The starting design was a nanobody modelled against peptidase inhibitor I78 from Erythrobacteraceae, meeting it with all three CDRs and part of the framework. Every effect on binding described here, like every structure, came from computation rather than experiment.

Target: MASTAGNGADRAEAVPPPSNAMVCDAAPAQSFAGRGADQAVGDAILKASGARSLRWGPPNSAWTMDYREDRVNVRYDAQMIITDITCG

Starting nanobody: QVQLVESGGGLVQAGGSLRLSCAASGRTSNIKEYGWFRQAPGKERDIVAAINSGSGSTYYADSVKGRFTISRDNAKNTVYLQMNSLKPEDTAVYYCNADWYDFDTGEGDDSWGQGTQVTVSS

Folding the sequences together gives this model.
């Protein structure tokens, strides 16, 4: 018995899926800029970016200088609003 | 605040093995990621390995892949670095790091241990 031969409609390719190869891509996560910083939003950013790790940046804080291709960095302002989402 | 205490460093022959331990105390539920860094004299402090406290997903620097393993014992709040096939270039002070964040206060920081010396003789 043939199972399915379904070939869906042309897929949208403008937004790449998150990668489980542990390489961060900040583009899919940019829609979270402007959201309040909390655990649930952080989890969503981590999933959307494909990163292995998320690092928060409070206002005026400095990060360690190591570069990590698997890490998404999320800066927020004094009102706890996300301002920047980057990889490194 | 999070306190980290490393142990397990020492002198070992090339090709040998060591296991480093890092015991975490304080507000350990706020830790988002543990890391091992190392610094040789005159060199920058470099990332060696990291483990996500929630998912357990791991990261390794290319220079240690296949030789070093980071792991965590959740019940003991302890992170380990198993170092196998050691080379003289692995000689360094090894530091445990914890990246933590408290959403209730908005506070966050990196906490560091005091370091443990690993020396690999040829």
């Amino acid at each position: 018995m043939a199972s399915t031969a379904g070939n869906g409609a042309d897929r949208a390719e403008a937004v790449p899926p998150p990668s489980n190869a542990m390489v961060c891509d900040a583009a899919p996560a940019q829609s979270f800029a402007g959201r309040g910083a909390d655990q649930a939003v952080g989890d969503a950013i981590l999933k959307a970016s494909g990163a292995r790790s998320l690092r928060w940046g409070p206002p005026n804080s400095a990060w360690t200088m190591d570069y990590r291709e698997d890490r998404v960095n999320v800066r927020y302002d004094a009102q706890m609003i996300i301002t920047d989402i980057t990889c490194g | 605040q999070v306190q980290l205490v490393e142990s397990g460093g020492g002198l070992v022959q090339a090709g040998g093995s060591l296991r480093l331990s890092c015991a975490a105390s304080g507000r350990t539920s706020n830790i988002k990621e543990y890391g091992w860094f190392r610094q040789a004299p005159g060199k920058e402090r470099d990332i060696v390995a990291a483990i996500n406290s929630g998912s357990g997903s791991t990261y390794y620097a290319d220079s240690v892949k296949g030789r070093f393993t980071i792991s965590r014992d959740n019940a003991k709040n302890t992170v380990y670095l198993q170092m196998n096939s050691l080379k003289p270039e692995d000689t360094a002070v090894y530091y445990c790091n914890a990246d933590w964040y408290d959403f209730d206060t908005g506070e966050g920081d990196d906490s560091w241990g005091q370091g443990t010396q690993v020396t690999v003789s040829s």

With each chain numbered sequentially, the binder's E33, S57 and Y59 faced a polar patch formed by target R52, S53, R68 and D70. Framework residues F37, I47 and W112 rested on the target loop carrying T64 and D66, while CDR3 reached across target R55, W56 and Y76 to D38 and Q39.

## Design 1: position 33

The first edit was E to R at position 33, in CDR1, where the glutamate hydrogen-bonded to target S53 and formed a salt bridge with R68. The predicted effect on affinity was severely detrimental. No reliable pose emerged, probably because attraction to target R68 had become repulsion.

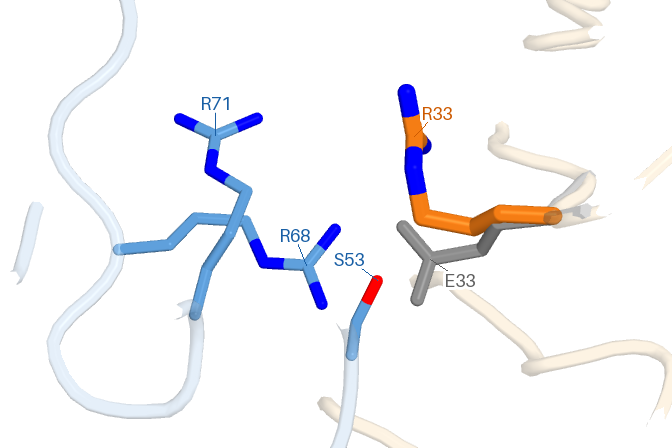
E to R at position 33 overlaid on the earlier pose, with the old side chain gray, the new orange, and target S53, R68 and R71 blue. In every panel, a dashed line is a polar contact in that particular model; the text counts only contacts that most of the models share.

## Design 2: positions 103 and 110

In CDR3, F to L at position 103 came with D to T at position 110. The phenylalanine had lain against target D38, Q39 and W56, the aspartate against T64. Predicted binding improved, making this the current lead. L103 met target D38, W56 and Y76, T110 grazed A62, and binder Y101 lost its contacts with Y76. Neither edit could be credited alone.

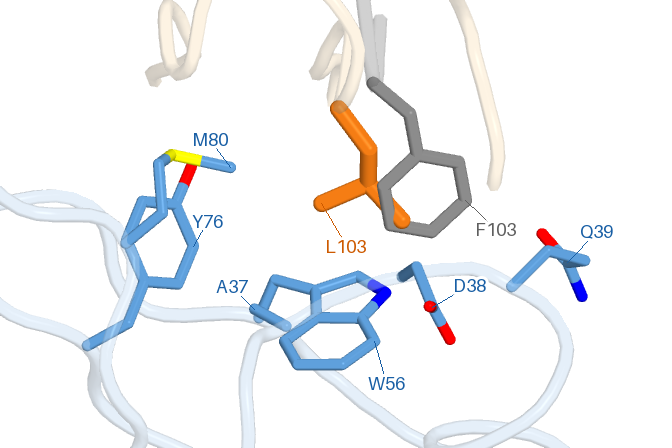
F to L at position 103, near target D38, Q39, W56 and Y76.

## Design 3: position 103

L to P at position 103 replaced the leucine lying on target D38, W56 and Y76. This variant was predicted to bind less avidly than the current lead. Proline only brushed target M80, although binder Y101 regained Y76 and hydrogen-bonded to the target backbone at A37. The lost leucine packing apparently mattered more.

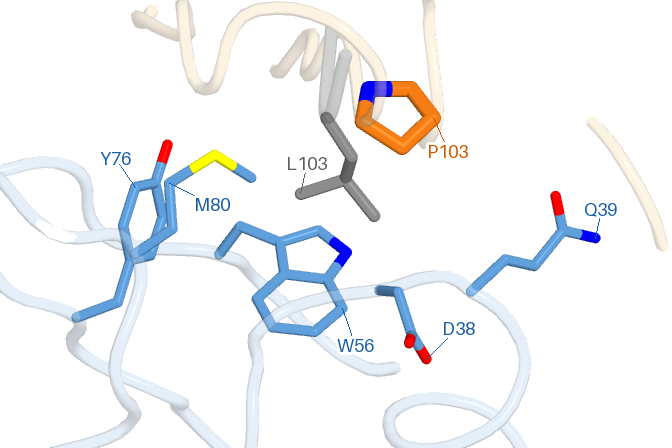
L to P at position 103, near target D38, W56, Y76 and M80.

## Design 4: position 109

D to F at position 109 changed a residue that just grazed target S61. With phenylalanine there, computed affinity fell sharply and the complex could not be placed confidently. So slight a contact did not explain the loss.

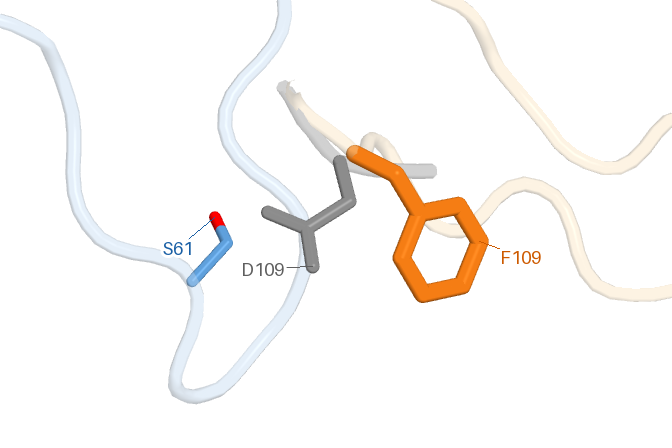
D to F at position 109 on the earlier pose, beside target S61.

## Design 5: positions 108 and 109

G to L at position 108 accompanied D to E at position 109. Both old residues skimmed target S61, and the glycine also P58. Modelled with the target, the variant seemed a much weaker binder. It had no convincing pose; perhaps the loop needed glycine's flexibility, though either edit could have been responsible.

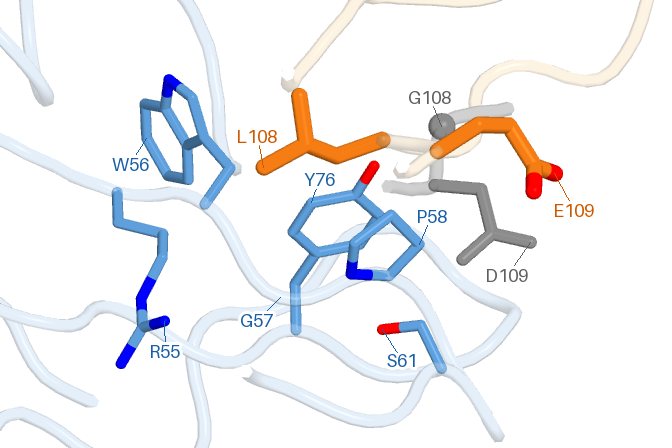
G to L at position 108 and D to E at position 109 on the earlier pose, near target W56, P58 and S61.

## Design 6: position 108

G to R at position 108 altered only that glycine beside target P58 and S61. Were it adopted, the target would be expected to be held far more weakly. No dependable pose was found, suggesting that this stretch of CDR3 could not accommodate a large side chain.

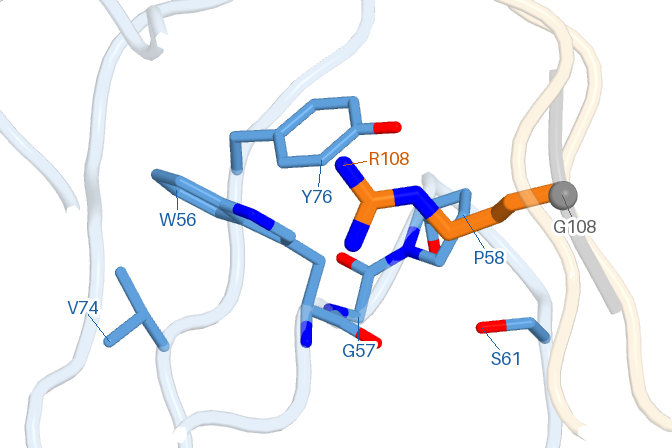
G to R at position 108 on the earlier pose, near target W56, P58 and S61.

## Design 7: positions 103 and 106

L to H at position 103 was paired with G to W at position 106. The leucine contacted target D38, W56 and Y76, and the glycine backbone hydrogen-bonded to Y76. The expected effect on affinity was detrimental. The pose was uncertain, and either histidine's polarity or tryptophan's bulk may have interfered.

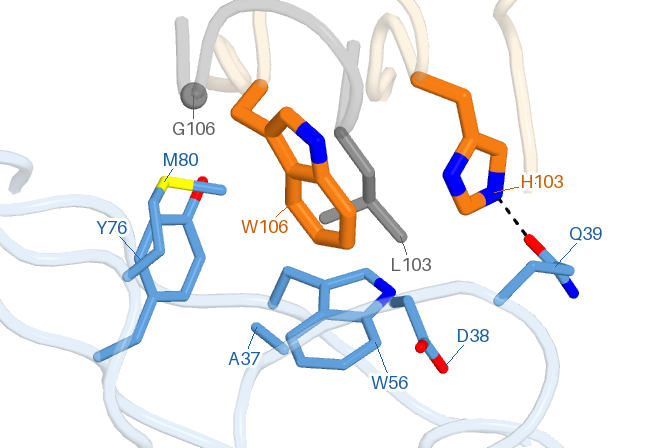
L to H at position 103 and G to W at position 106, near target D38, W56 and Y76.

## Design 8: positions 97 and 101

N to Q at position 97 came with Y to S at position 101. The asparagine scarcely reached target T64, and the tyrosine lay on W56. Modelled binding improved, and both edits entered the current lead. Q97 now pressed against T64, plausibly through its extra methylene, and S101 still met W56. Binder D99 gained packing with target R55, while binder L103 lost Y76. The edits' separate contributions remained unresolved.

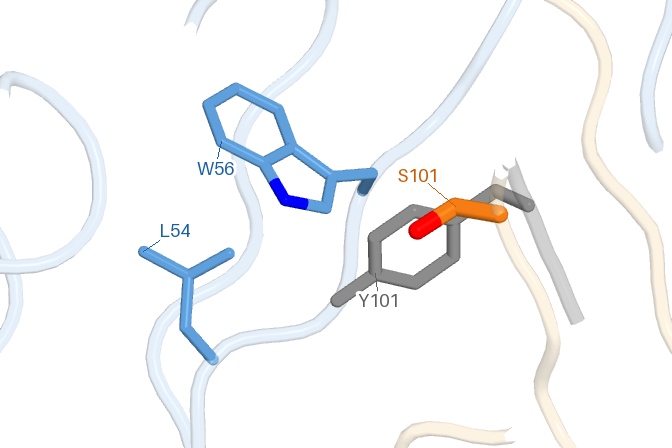
Y to S at position 101, near target L54 and W56.

## Design 9: positions 33 and 108

E to G at position 33 replaced the partner of target S53 and R68, and G to A at position 108 added a methyl near target P58 and S61. The variant was predicted to bind far less avidly than the current lead. It sat differently, with G33 grazing target R52 and A108 against R55. Losing the salt bridge was a likely contributor.

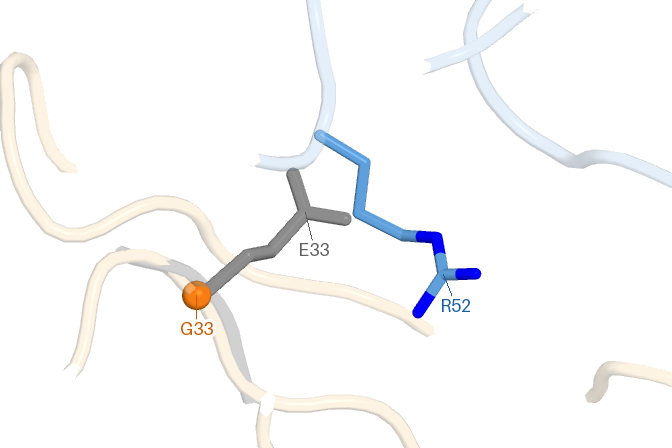
E to G at position 33 near target R52, with the old binder overlaid on the new pose.

## Design 10: positions 33 and 108

Here E to R at position 33, opposite target S53 and R68, joined G to A at position 108, beside P58 and S61. With both installed, predicted affinity dropped steeply and no trustworthy pose remained. Arginine alone had done the same, so this revealed little about alanine.

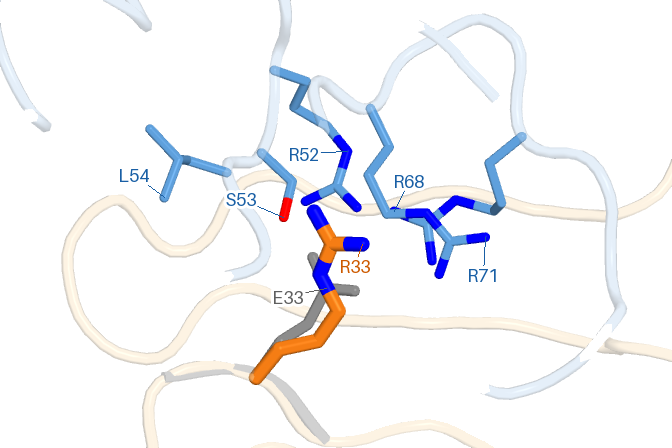
E to R at position 33 on the earlier pose, near target R52, S53, R68 and R71.

## Design 11: position 50

A to W at position 50 enlarged a CDR2 residue that lightly touched target R68. In the model, this appeared a much weaker binder. The nanobody shifted, putting W50 against target M22 and R52, presumably because the indole did not fit the original arrangement.

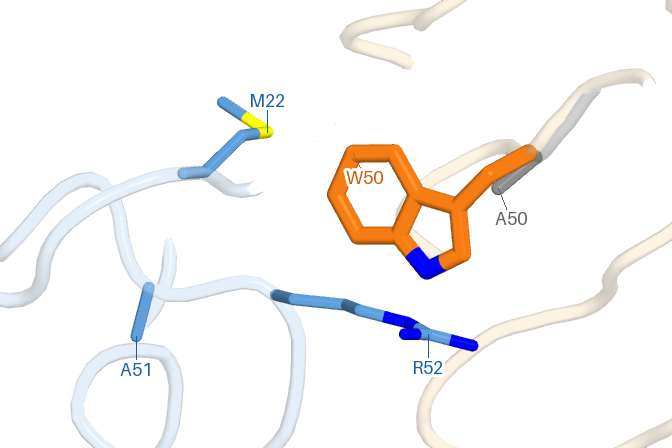
A to W at position 50 near target M22, A51 and R52, with the old binder overlaid on the new pose.

## Design 12: positions 59 and 103

Y to D at position 59 accompanied L to F at position 103. The tyrosine rested on target R68 and D70, the leucine on D38 and W56. Adopting both would be expected to loosen the hold greatly. No clear pose emerged; removing the ring and placing an acid near target D70 was one plausible cause.

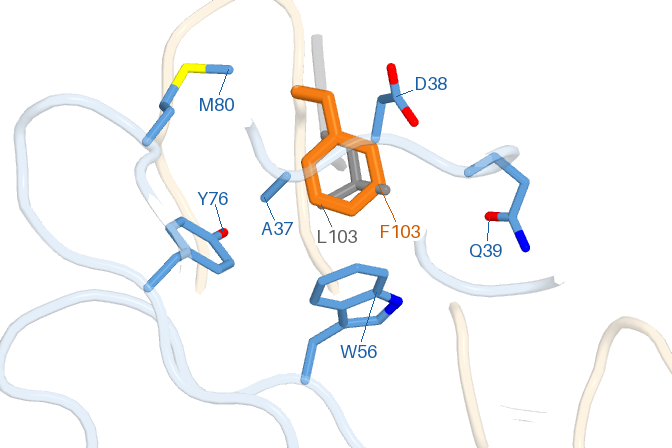
L to F at position 103, near target D38, Q39, W56 and Y76.

## Design 13: position 59

Y to G at position 59 removed the side chain lying on target R68 and D70. The computed effect on affinity was strongly detrimental. The binder had no secure placement, suggesting that the ring's packing helped anchor CDR2.

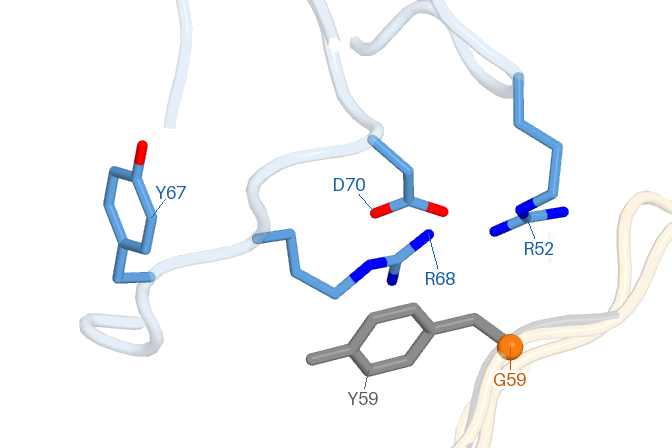
Y to G at position 59 on the earlier pose, near target Y67, R68 and D70.

## Design 14: position 57

S to I at position 57 changed the CDR2 serine against target R52. Predicted binding suffered badly. There was no reliable pose to inspect, but the branched side chain may have crowded that arginine.

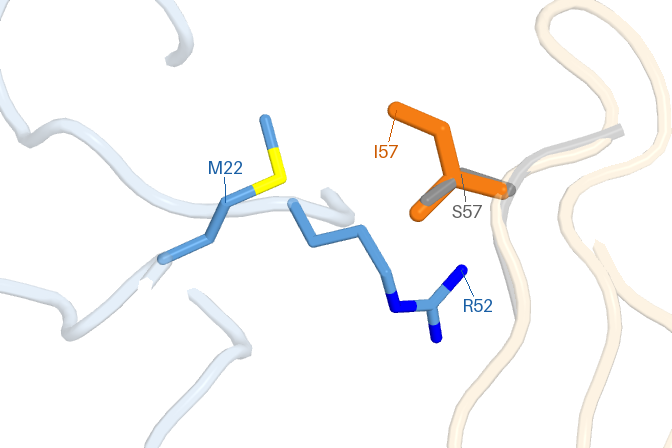
S to I at position 57 on the earlier pose, near target M22 and R52.

## Design 15: position 101

S to V at position 101 replaced the serine on target W56. The variant was predicted to bind more avidly and became the current lead. Valine kept that contact, and binder L103 added packing against target Q39. A compact hydrophobic group probably suited the tryptophan better than a hydroxyl did.

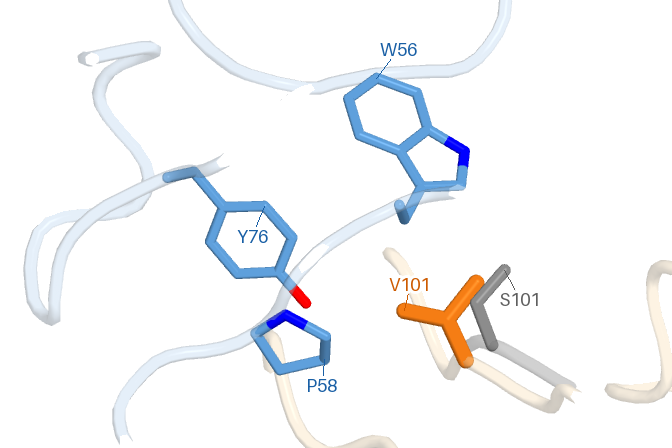
S to V at position 101, near target W56, P58 and Y76.

## Design 16: positions 101 and 103

V to Y at position 101 and L to F at position 103 restored the starting aromatics. Both outgoing residues touched target W56, the leucine also D38 and Q39. With the rings back, modelled affinity fell a long way. Y101 contacted target W56 and P58 and hydrogen-bonded to the W56 backbone, but F103 packed only against D38 and W56, and binder Q97 lost target T64. Together the rings may have disturbed how CDR3 sat.

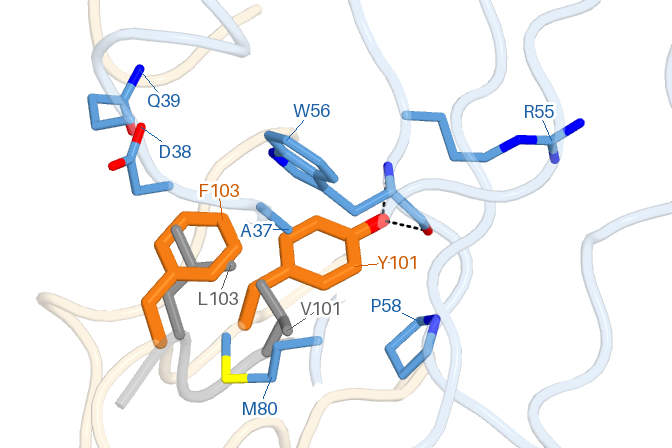
V to Y at position 101 and L to F at position 103, near target D38, Q39, W56 and P58.

## Design 17: position 59

Y to R at position 59 exchanged the ring on target R68 and D70 for a positive charge. The modelled complex looked much weaker. R59 formed a salt bridge with D70 but lay against the like-charged R68, and binder L103 lost target Q39. Repulsion and the missing ring probably outweighed the new ion pair.

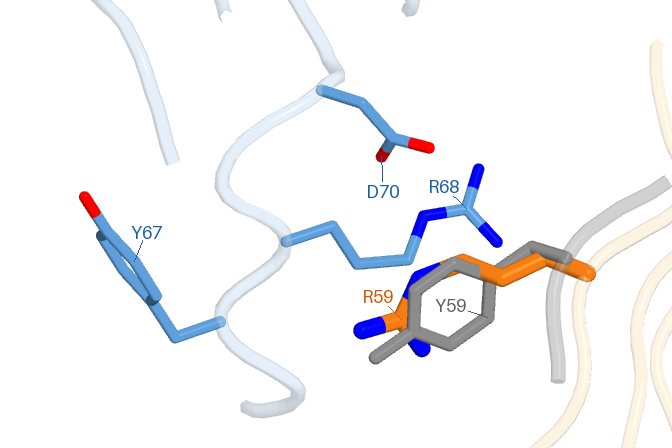
Y to R at position 59, near target Y67, R68 and D70.

## Design 18: positions 97 and 105

Q to K at position 97 came with T to V at position 105. The glutamine leaned on target T64, while the threonine hardly reached M80. If adopted, these would be expected to hold the target far more weakly. The pose was unresolved; burying lysine's charge might have been costly, but neither edit was tested alone.

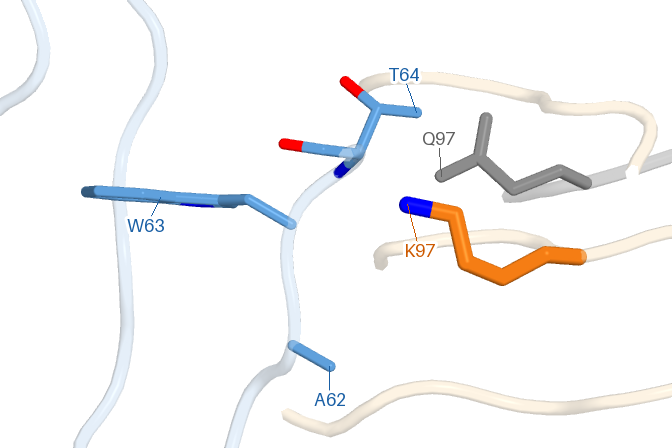
Q to K at position 97, near target A62, W63 and T64.

## Design 19: position 57

S to A at position 57 removed the hydroxyl beside target R52. Essentially no effect on affinity was predicted, and the current lead kept serine. Alanine still met R52, suggesting that small size mattered more than the hydroxyl.

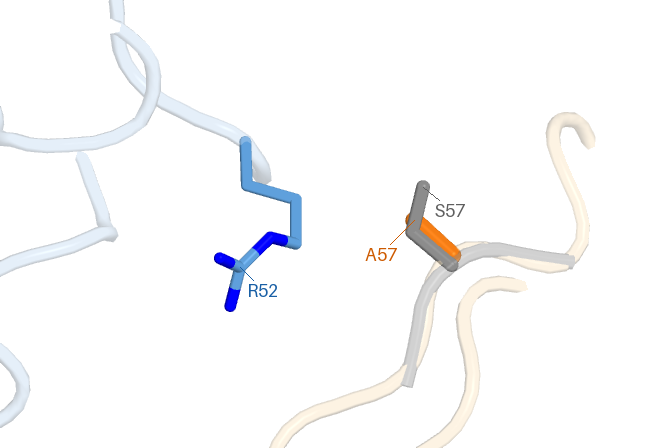
S to A at position 57, beside target R52.

## What the predictions favored

Design 15 was the best overall, with far better predicted binding than the start and a confidently modelled interface. It carried N to Q at position 97, Y to V at 101, F to L at 103 and D to T at 110.

Final sequence: QVQLVESGGGLVQAGGSLRLSCAASGRTSNIKEYGWFRQAPGKERDIVAAINSGSGSTYYADSVKGRFTISRDNAKNTVYLQMNSLKPEDTAVYYCQADWVDLDTGEGDTSWGQGTQVTVSS

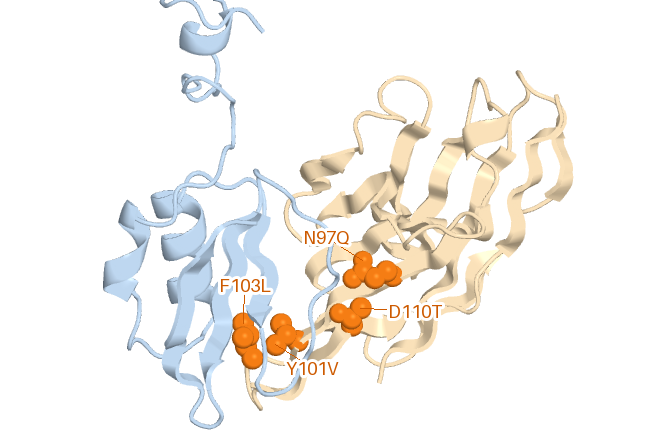
The final complex, target pale blue and binder pale orange, with side chains changed from the start as orange spheres.

Around target R68, the predictions favored an acid at binder position 33, a tyrosine ring at 59 and a small residue at 50, with serine or alanine at 57 against target R52. Around target W56 they favored moderate aliphatic side chains, valine at 101 and leucine at 103, with binder G106 hydrogen-bonding through its backbone to target Y76. Binder Q97 and framework F37, I47 and W112 covered target T64 and D66, while binder D99 lay on R55.

They argued against positive charge facing target R68, bulk at binder positions 50, 57, 108 and 109, proline at 103, and paired aromatics at 101 and 103, even where a substitution offered a new hydrogen bond or salt bridge.